The target is a bacterial HPr-rel-A system PqqD family protein.

Target sequence: METPQKLRDLAISESGFLFDPHTGATFTTNSVGMAILEGLREGISKQELVDRLHERFDVRGDDVVRDLGDFVHLLQRNDLVPHDFDLV

Starting antibody Fv, with its heavy and light chains each numbered sequentially: VH: QVQLVQSGAEVKKPGASVKVSCKASGYTYDSPAVNWVRQATGQGLEWMGGMYPGDGRTGYAQKFQGRVTMTTNTAISTAYMELSSLRSEDTAVYYCVREGGDGSRYLSIFILEPWGQGTLVTVSS VL: QSVLTQPPSASGTPGQRVTISCSGSSSKFGLFSYSWYQQLPGTAPKLLIYSNNKRLSGVPDRFSGSKSGTSASLAIGGLQSEDEADYYCAADYYFGIIFIVFGGGTRLTVL

In silico complex, binder last:
């Protein structure tokens, strides 16, 4: 699975700040969001990412799949992944 | 929806301190990150600083370094800004404003929305 | 002193397009993210534009933002009487934590 270049270029702090050096845009995240970003950078499948999140965090239920969709949509809207990026 | 409700107007003498509160409701993950911005009458906006999510770290504008302290009580979703050694030029409306807001449960763009209603602090002899 | 310079006033007539500039005082502003706020008299500011050119949900598409080098611009097309307000640019930057600076503000009058 191909990892988008802009995701690799994000500067991530331990405090949960993300910085896009191309635009100056700044984001905030949490431990779950950092795990999602790491999985995306690794190029793992959607199901593998879902399984990882369920194993590491108390996020059981259908909400995880919806939250991943919202997460990817935010990345697309902010040009951090291609508009046609799909997590398979 | 997130709402920020601030404490009421204050009148202080030069040299005193003021502590303004900002209570958040309807907020998102972890704890609300809040920034503080002030505006003297007929003047522009001036960022004072903020307390950032995740580690409680603060960042203050250089102008206020040493005079401002920003804290939170997460149990009651309330942020505080305390400004000491007040002077007449500290007369202003003080706003709290939430950091983040357009995002998902796990990721938000850094923006300042929404704003509290403002707290007038008057410093006079 | 503000390190982001805005004209103190601007004006236009209903239906026209008005632009408000915001100039950074040093080359560092080329790396910063710009935002724009509207403040109606007697009210708290309201965010319009973030990340240079992204509209906040609910903001009409006649508001647009752009960035060129160390400068930012807010454009208001199809000007309406309710657009009469003060407008502030802001720049944010990451240096261990996030810092924010506001421009001096522009009073827009709709004639």
């Amino acid at each position: 699975m191909e990892t988008p270049q802009k995701l690799r270029d994000l500067a991530i702090s331990e405090s949960g700040f993300l910085f896009d050096p191309h635009t100056g845009a700044t984001f905030t995240t949490n431990s779950v969001g950092m795990a999602i970003l790491e999985g995306l950078r690794e190029g793992i499948s959607k199901q593998e990412l879902v399984d990882r999140l369920h194993e590491r965090f108390d996020v059981r239920g259908d909400d995880v799949v919806r939250d991943l969709g919202d997460f990817v949509h935010l990345l697309q809207r902010n040009d951090l992944v291609p508009h046609d990026f799909d997590l398979v | 929806q997130v709402q920020l409700v601030q404490s009421g107007a204050e009148v202080k003498k030069p040299g005193a301190s003021v502590k303004v509160s900002c209570k958040a409701s309807g907020y998102t993950y972890d704890s609300p990150a809040v920034n503080w911005v002030r505006q003297a009458t007929g003047q522009g906006l001036e960022w004072m600083g903020g307390m950032y999510p995740g580690d409680g770290r603060t960042g203050y504008a250089q102008k206020f370094q040493g005079r401002v302290t920003m804290t939170t009580n997460t149990a009651i979703s309330t942020a505080y800004m305390e400004l000491s050694s007040l002077r007449s030029e500290d007369t202003a409306v003080y706003y709290c404003v939430r950091e983040g807001g357009d995002g998902s449960r796990y990721l938000s763009i850094f923006i300042l929305e929404p704003w509290g209603q403002g707290t007038l602090v008057t410093v006079s002899s | 002193q503000s390190v982001l310079t805005q004209p103190p006033s601007a004006s236009g007539t209903p239906g026209q397009r008005v632009t408000i500039s915001c100039s950074g005082s040093s080359s560092k502003f080329g790396l910063f993210s710009y935002s724009w706020y509207q403040q109606l008299p007697g009210t708290a500011p309201k965010l319009l534009i973030y990340s240079n050119n992204k509209r906040l949900s609910g903001v009409p598409d006649r508001f647009s933002g752009s960035k060129s080098g160390t400068s930012a611009s807010l454009a208001i097309g199809g000007l309406q009487s309710e657009d009469e307000a003060d407008y502030y640019c802001a720049a944010d930057y990451y240096f261990g934590i996030i810092f924010i600076v506001f421009g001096g503000g522009t009073r827009l009058t709709v004639l």

All structures and binding effects described here come from computation, not from experiment.

The first trial combines heavy R105Y with light S33D and ranks far worse than the starting design, which remains the template. In the template, heavy R105 forms a salt bridge with target D67, and light S33 rests against target G24. The variant cannot be placed reliably on the target, so its contacts are unknown. Losing the ion pair and pressing a carboxylate against the target's backbone are both plausible costs.

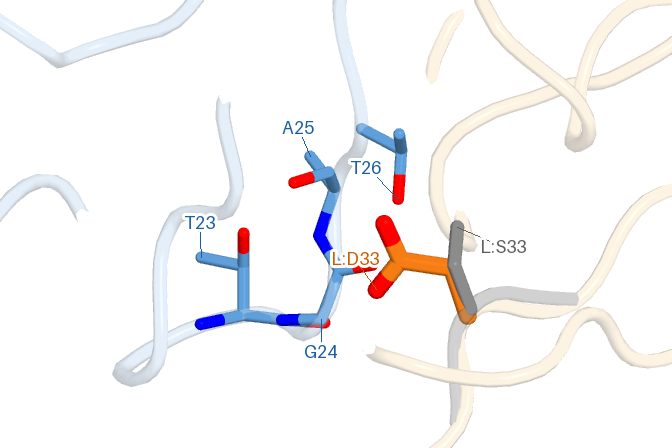
Light S33D is overlaid on the template's pose near target T23, G24 and A25, with the old side chain gray, the new one orange and target residues blue. Dashes in these pictures mark polar contacts in a single prediction; some don't hold up in repeat predictions, and the text doesn't count them.

With heavy Y106I and light K54A, predicted affinity decreases sharply. Heavy Y106 lies against target V32, I36, D67 and F71 and hydrogen-bonds through its backbone to T29. Light K54 pairs with target D79 and donates a hydrogen bond to the backbone of R77. No dependable binding mode emerges, and the loss could stem from the missing ring, the missing charge or both.

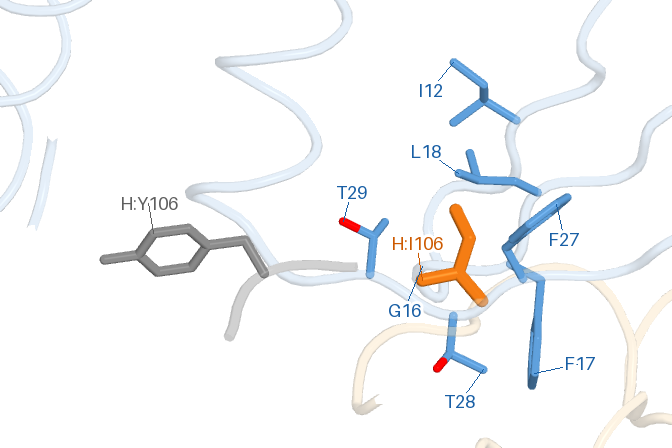
Heavy Y106I is superimposed on the template's pose, with target F17, F27, T28 and T29 among the residues drawn.

Heavy Y106T together with light S33E underperforms badly in silico. The new geometry is uncertain, but threonine is probably too small and polar to cover the tyrosine's hydrophobic patch, while glutamate again brings a negative charge toward target G24.

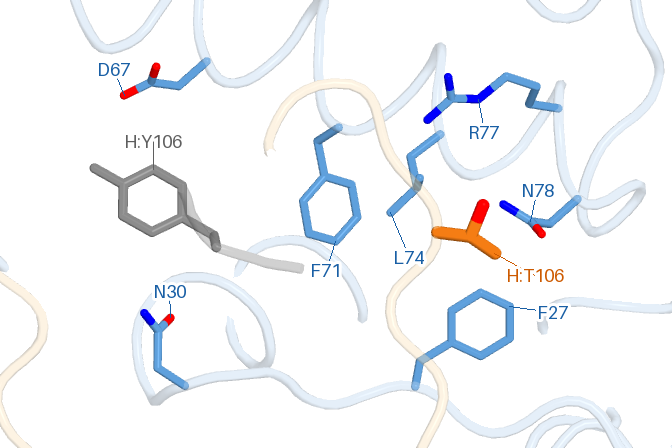
Heavy Y106T is laid onto the template's pose, with target N30, D67, F71 and L74 in view.

Heavy Y106V, made alone, is predicted to diminish binding greatly. This single change is enough to leave the complex without a well-defined arrangement. Valine is hydrophobic and has the same backbone groups, which suggests that the reach and flat face of the ring matter beside target V32, I36 and F71.

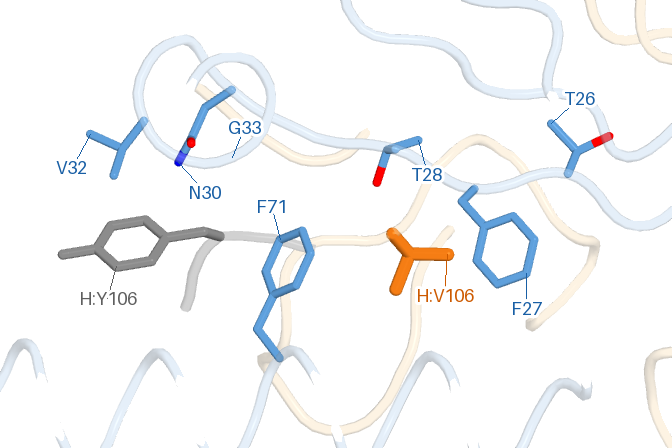
Heavy Y106V is overlaid on the template's pose alongside target N30, V32, G33 and F71.

The next trial pairs heavy Y29F with heavy R105S, and the predicted effect is strongly negative. Heavy Y29 has no persistent contact with the target, whereas serine at 105 cannot reproduce the salt bridge to target D67. The lost arginine is the likelier cause, although it is never changed alone and the variant's contacts are unresolved.

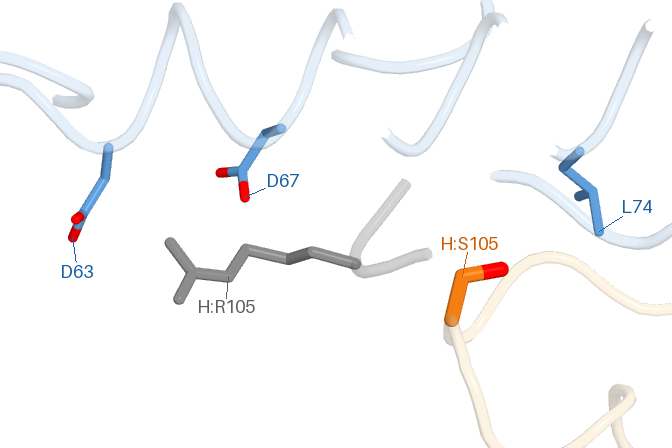
Heavy R105S is superimposed on the template's pose with target D63, D67 and L74.

Heavy Y106I on its own ranks far worse, again with no trustworthy placement. The loss in the second trial therefore does not require light K54A, whose own effect stays unknown. Like valine and threonine, isoleucine branches close to the backbone and presumably cannot span the surface from target V32 to F71.

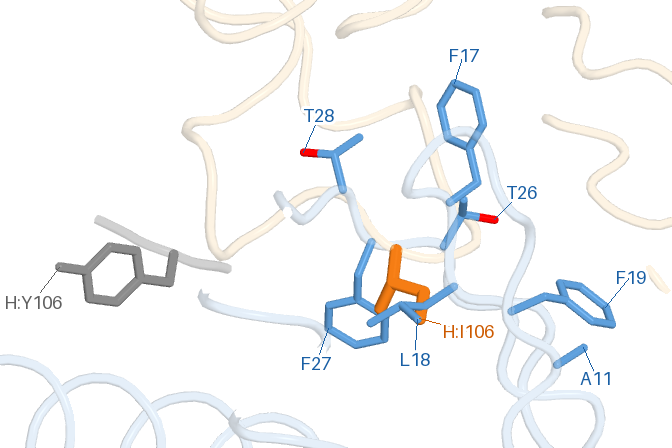
Heavy Y106I is laid onto the template's pose, with target F17, L18, F19 and F27 in view.

Predicted affinity decreases with heavy S108I, though less steeply than in the preceding trials. Heavy S108 shares a main-chain hydrogen bond with T28, on a target strand. Isoleucine could make that bond in principle, so its bulk may hinder the close approach of the backbones, but the modelled complex is too uncertain to confirm this.

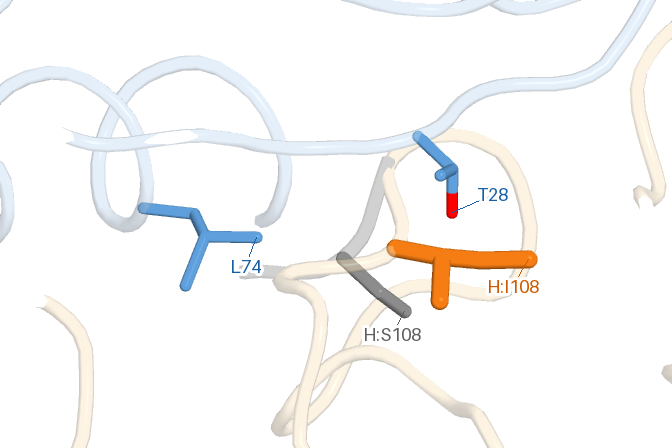
Heavy S108I is shown with target T28 and L74.

Heavy F110V outperforms the template in silico and is carried forward. Valine preserves the main-chain hydrogen bond and packing with target T26 and adds contact with F27. Elsewhere, light Y94 leaves target F19 to touch and hydrogen-bond with S13, and heavy P53 loses contact with target T28. A compact, beta-branched residue favors an extended backbone, which may suit pairing with the target strand.

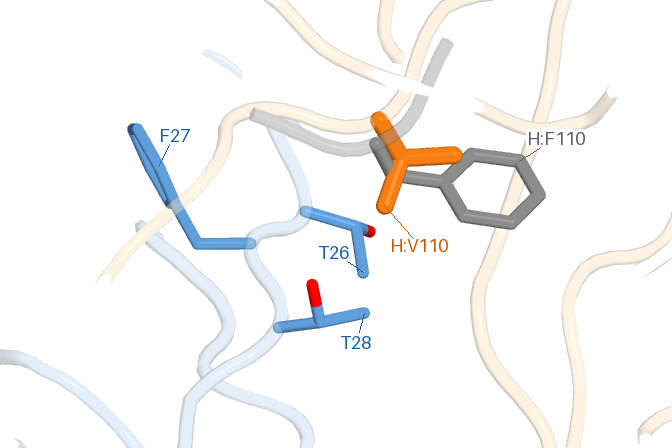
Heavy F110V appears beside target T26, F27 and T28.

On this template, heavy G103N with light G96R has a strongly negative predicted effect. Heavy G103 only grazes target L74, and light G96 has similarly slight contact with target S15. The variant finds no convincing fit. Either glycine may permit a loop shape or a close approach that a larger residue prevents.

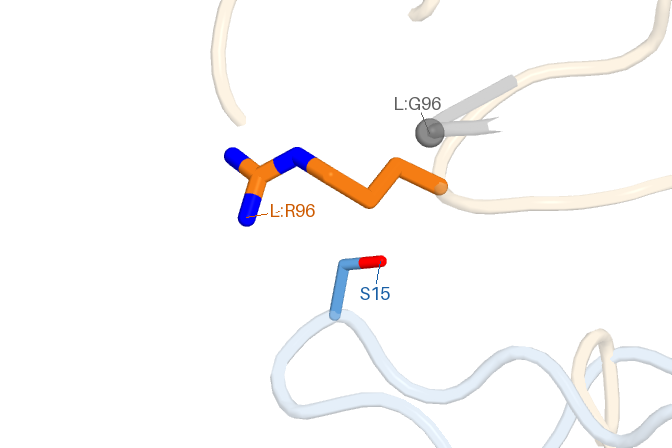
Light G96R is overlaid on the template's pose near target S15.

Light Y94I combined with light I98E ranks far worse. In the template, light Y94 hydrogen-bonds to target S13 and touches F17, while light I98 lies against target F17 and T26. The new contacts cannot be assigned. The pair removes a hydroxyl and puts a charge beside an aromatic surface, where shedding water would probably be costly.

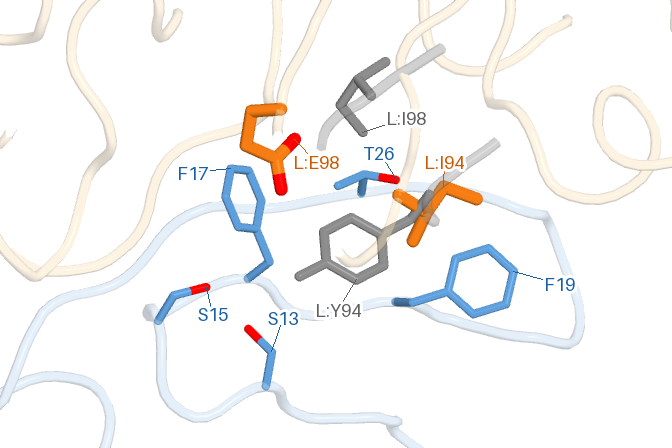
Light Y94I and I98E are shown with target S13, F17, F19 and T26.

Heavy D55Y and heavy L107F together are predicted to diminish binding severely. Heavy D55 makes no lasting target contact, but heavy L107 nestles among target F27, F71, L74 and L75. A rigid phenyl ring may overfill that hollow, although without a reliable structure or separate trials neither change can be singled out.

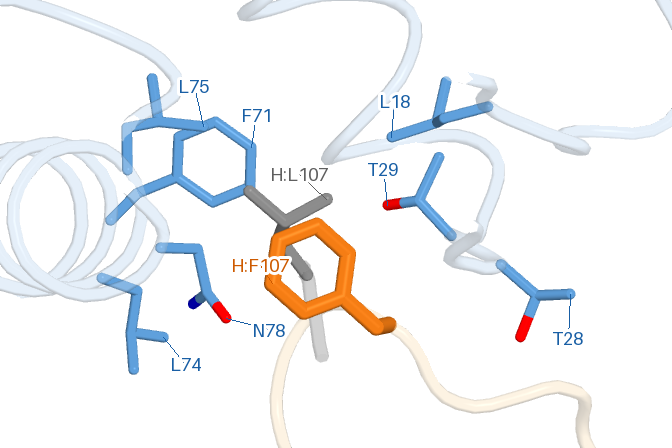
Heavy L107F is drawn with target L18, F71, L74 and L75.

Heavy G101Y underperforms by a wide margin in silico. The glycine has no regular partner on the target and the variant has no clear binding mode, so contacts do not explain the result. The heavy CDR3 loop may need glycine's small size or backbone freedom here.

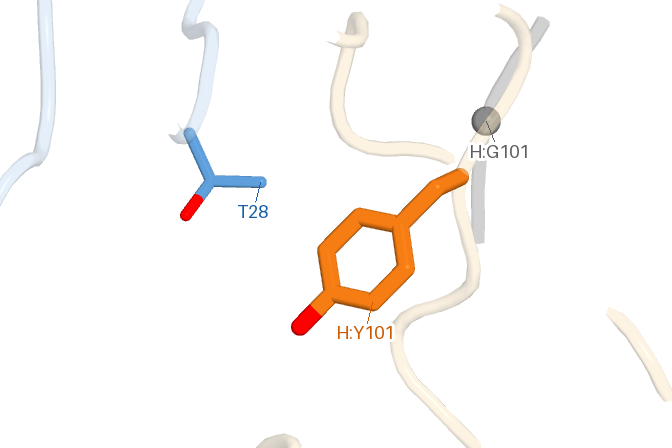
Heavy G101Y is shown with target T28.

Light Y93D with light Y94I is predicted to boost binding, and both join heavy F110V in the template. Light position 93 has no steady target contact before or after. Light I94 gives up the tyrosine's contacts with target S13 and F17 and settles against F19, while light I98 loses touch with target T26. Nonpolar contact with F19 may repay the lost hydrogen bond, though the aspartate could also help indirectly. Since Y94I is acceptable here, light I98E becomes the likelier source of the earlier pair's loss.

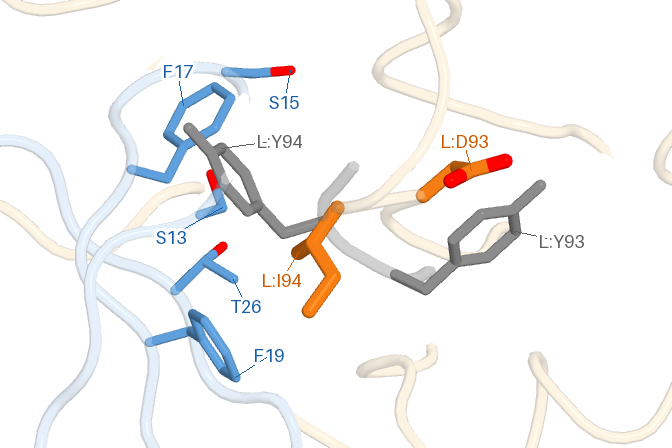
Light Y93D and Y94I appear with target S13, F17, F19 and T26.

When heavy G101Y is repeated on the updated template, predicted affinity again decreases steeply. The glycine still lacks a stable target contact, and the variant's placement is still doubtful. The same result in both backgrounds points to a constraint within the heavy loop itself.

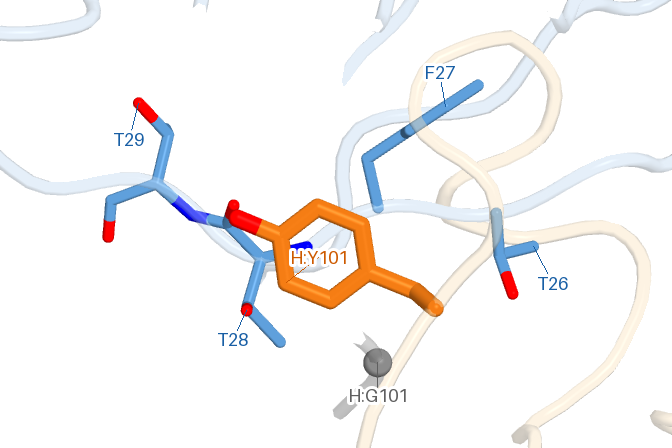
Heavy G101Y is superimposed on the template's pose with target T26, F27, T28 and T29.

Heavy Y106M ranks far worse. The template's tyrosine now touches target N30 as well as V32, I36, D67 and F71, whereas methionine yields no well-defined complex. Methionine is long and unbranched, so branching alone cannot explain the losses at this position. What all the replacements lack is the aromatic ring and its attached hydroxyl.

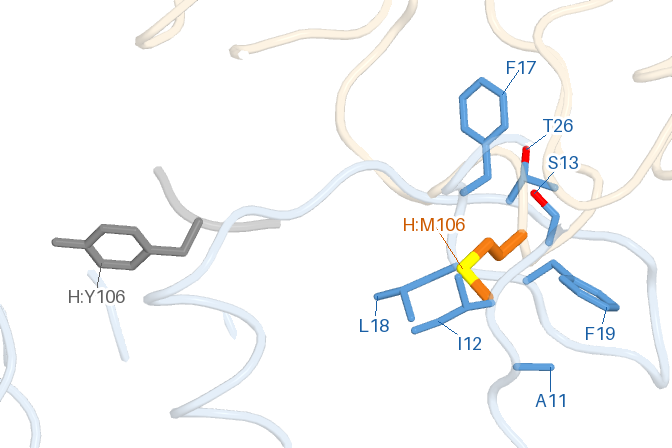
Heavy Y106M is laid onto the template's pose, with target F17, L18, F19 and T26 in view.

For heavy I109L with light S33A, the predicted effect is positive, and both changes are kept. Heavy L109 retains contact with target F27 and also reaches N78, while light A33 sits against target G24 as the serine did. Moving the branch outward may improve the fit at 109, and alanine may suit a close contact where no hydroxyl is needed. The trial does not separate these contributions.

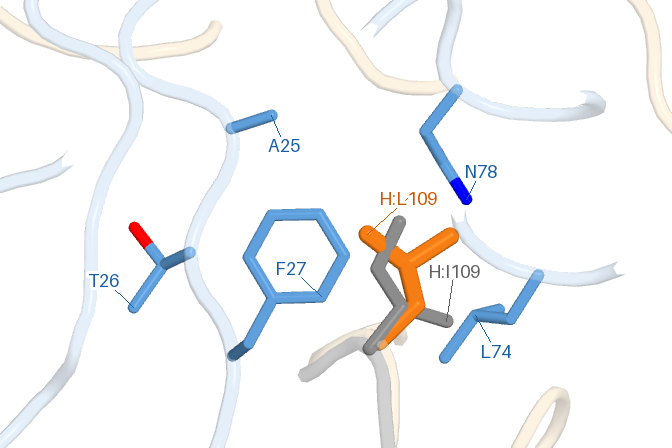
Heavy I109L is shown with target T26, F27, L74 and N78.

The best design overall carries heavy I109L and F110V with light S33A, Y93D and Y94I. It ranks far better than the starting design, and its interface is predicted with moderate confidence.

Final sequence: VH: QVQLVQSGAEVKKPGASVKVSCKASGYTYDSPAVNWVRQATGQGLEWMGGMYPGDGRTGYAQKFQGRVTMTTNTAISTAYMELSSLRSEDTAVYYCVREGGDGSRYLSLVILEPWGQGTLVTVSS VL: QSVLTQPPSASGTPGQRVTISCSGSSSKFGLFAYSWYQQLPGTAPKLLIYSNNKRLSGVPDRFSGSKSGTSASLAIGGLQSEDEADYYCAADDIFGIIFIVFGGGTRLTVL

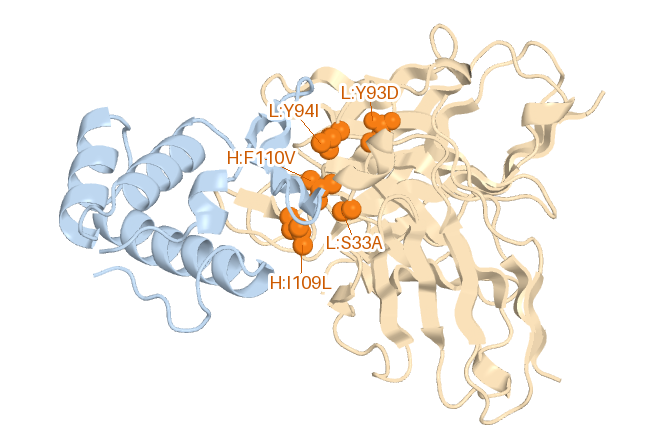
The whole final complex has the target in pale blue and the binder in pale orange, with side chains that differ from the start as orange spheres.

The predictions favor a binder whose heavy CDR3 loop carries the interface, pairing with a target strand while covering the neighboring helices. Heavy S108 and V110 make main-chain hydrogen bonds to target T28 and T26, and at both positions the smaller of the side chains compared is preferred. Tyrosine at heavy 106 is the clearest requirement, covering target V32, I36 and F71 and, in the final model, hydrogen-bonding to D67. Leucines at heavy 107 and 109 suit the surface formed by target F27, F71, L74 and N78.

Around this core, the favored design keeps complementary charges: heavy R105 with target D67, heavy D102 with target R77, and light K54 with target D79, although none is tested alone. The light chain adds nonpolar contacts through alanine at 33 against target G24 and isoleucine at 94 against target F19. The predictions argue most directly against a nonaromatic residue at heavy 106, tyrosine at heavy 101 and isoleucine at heavy 108. On the weaker evidence of paired changes, they also discourage acidic residues at light 33 or 98, removing heavy R105, enlarging heavy L107, and replacing the glycines at heavy 103 and light 96.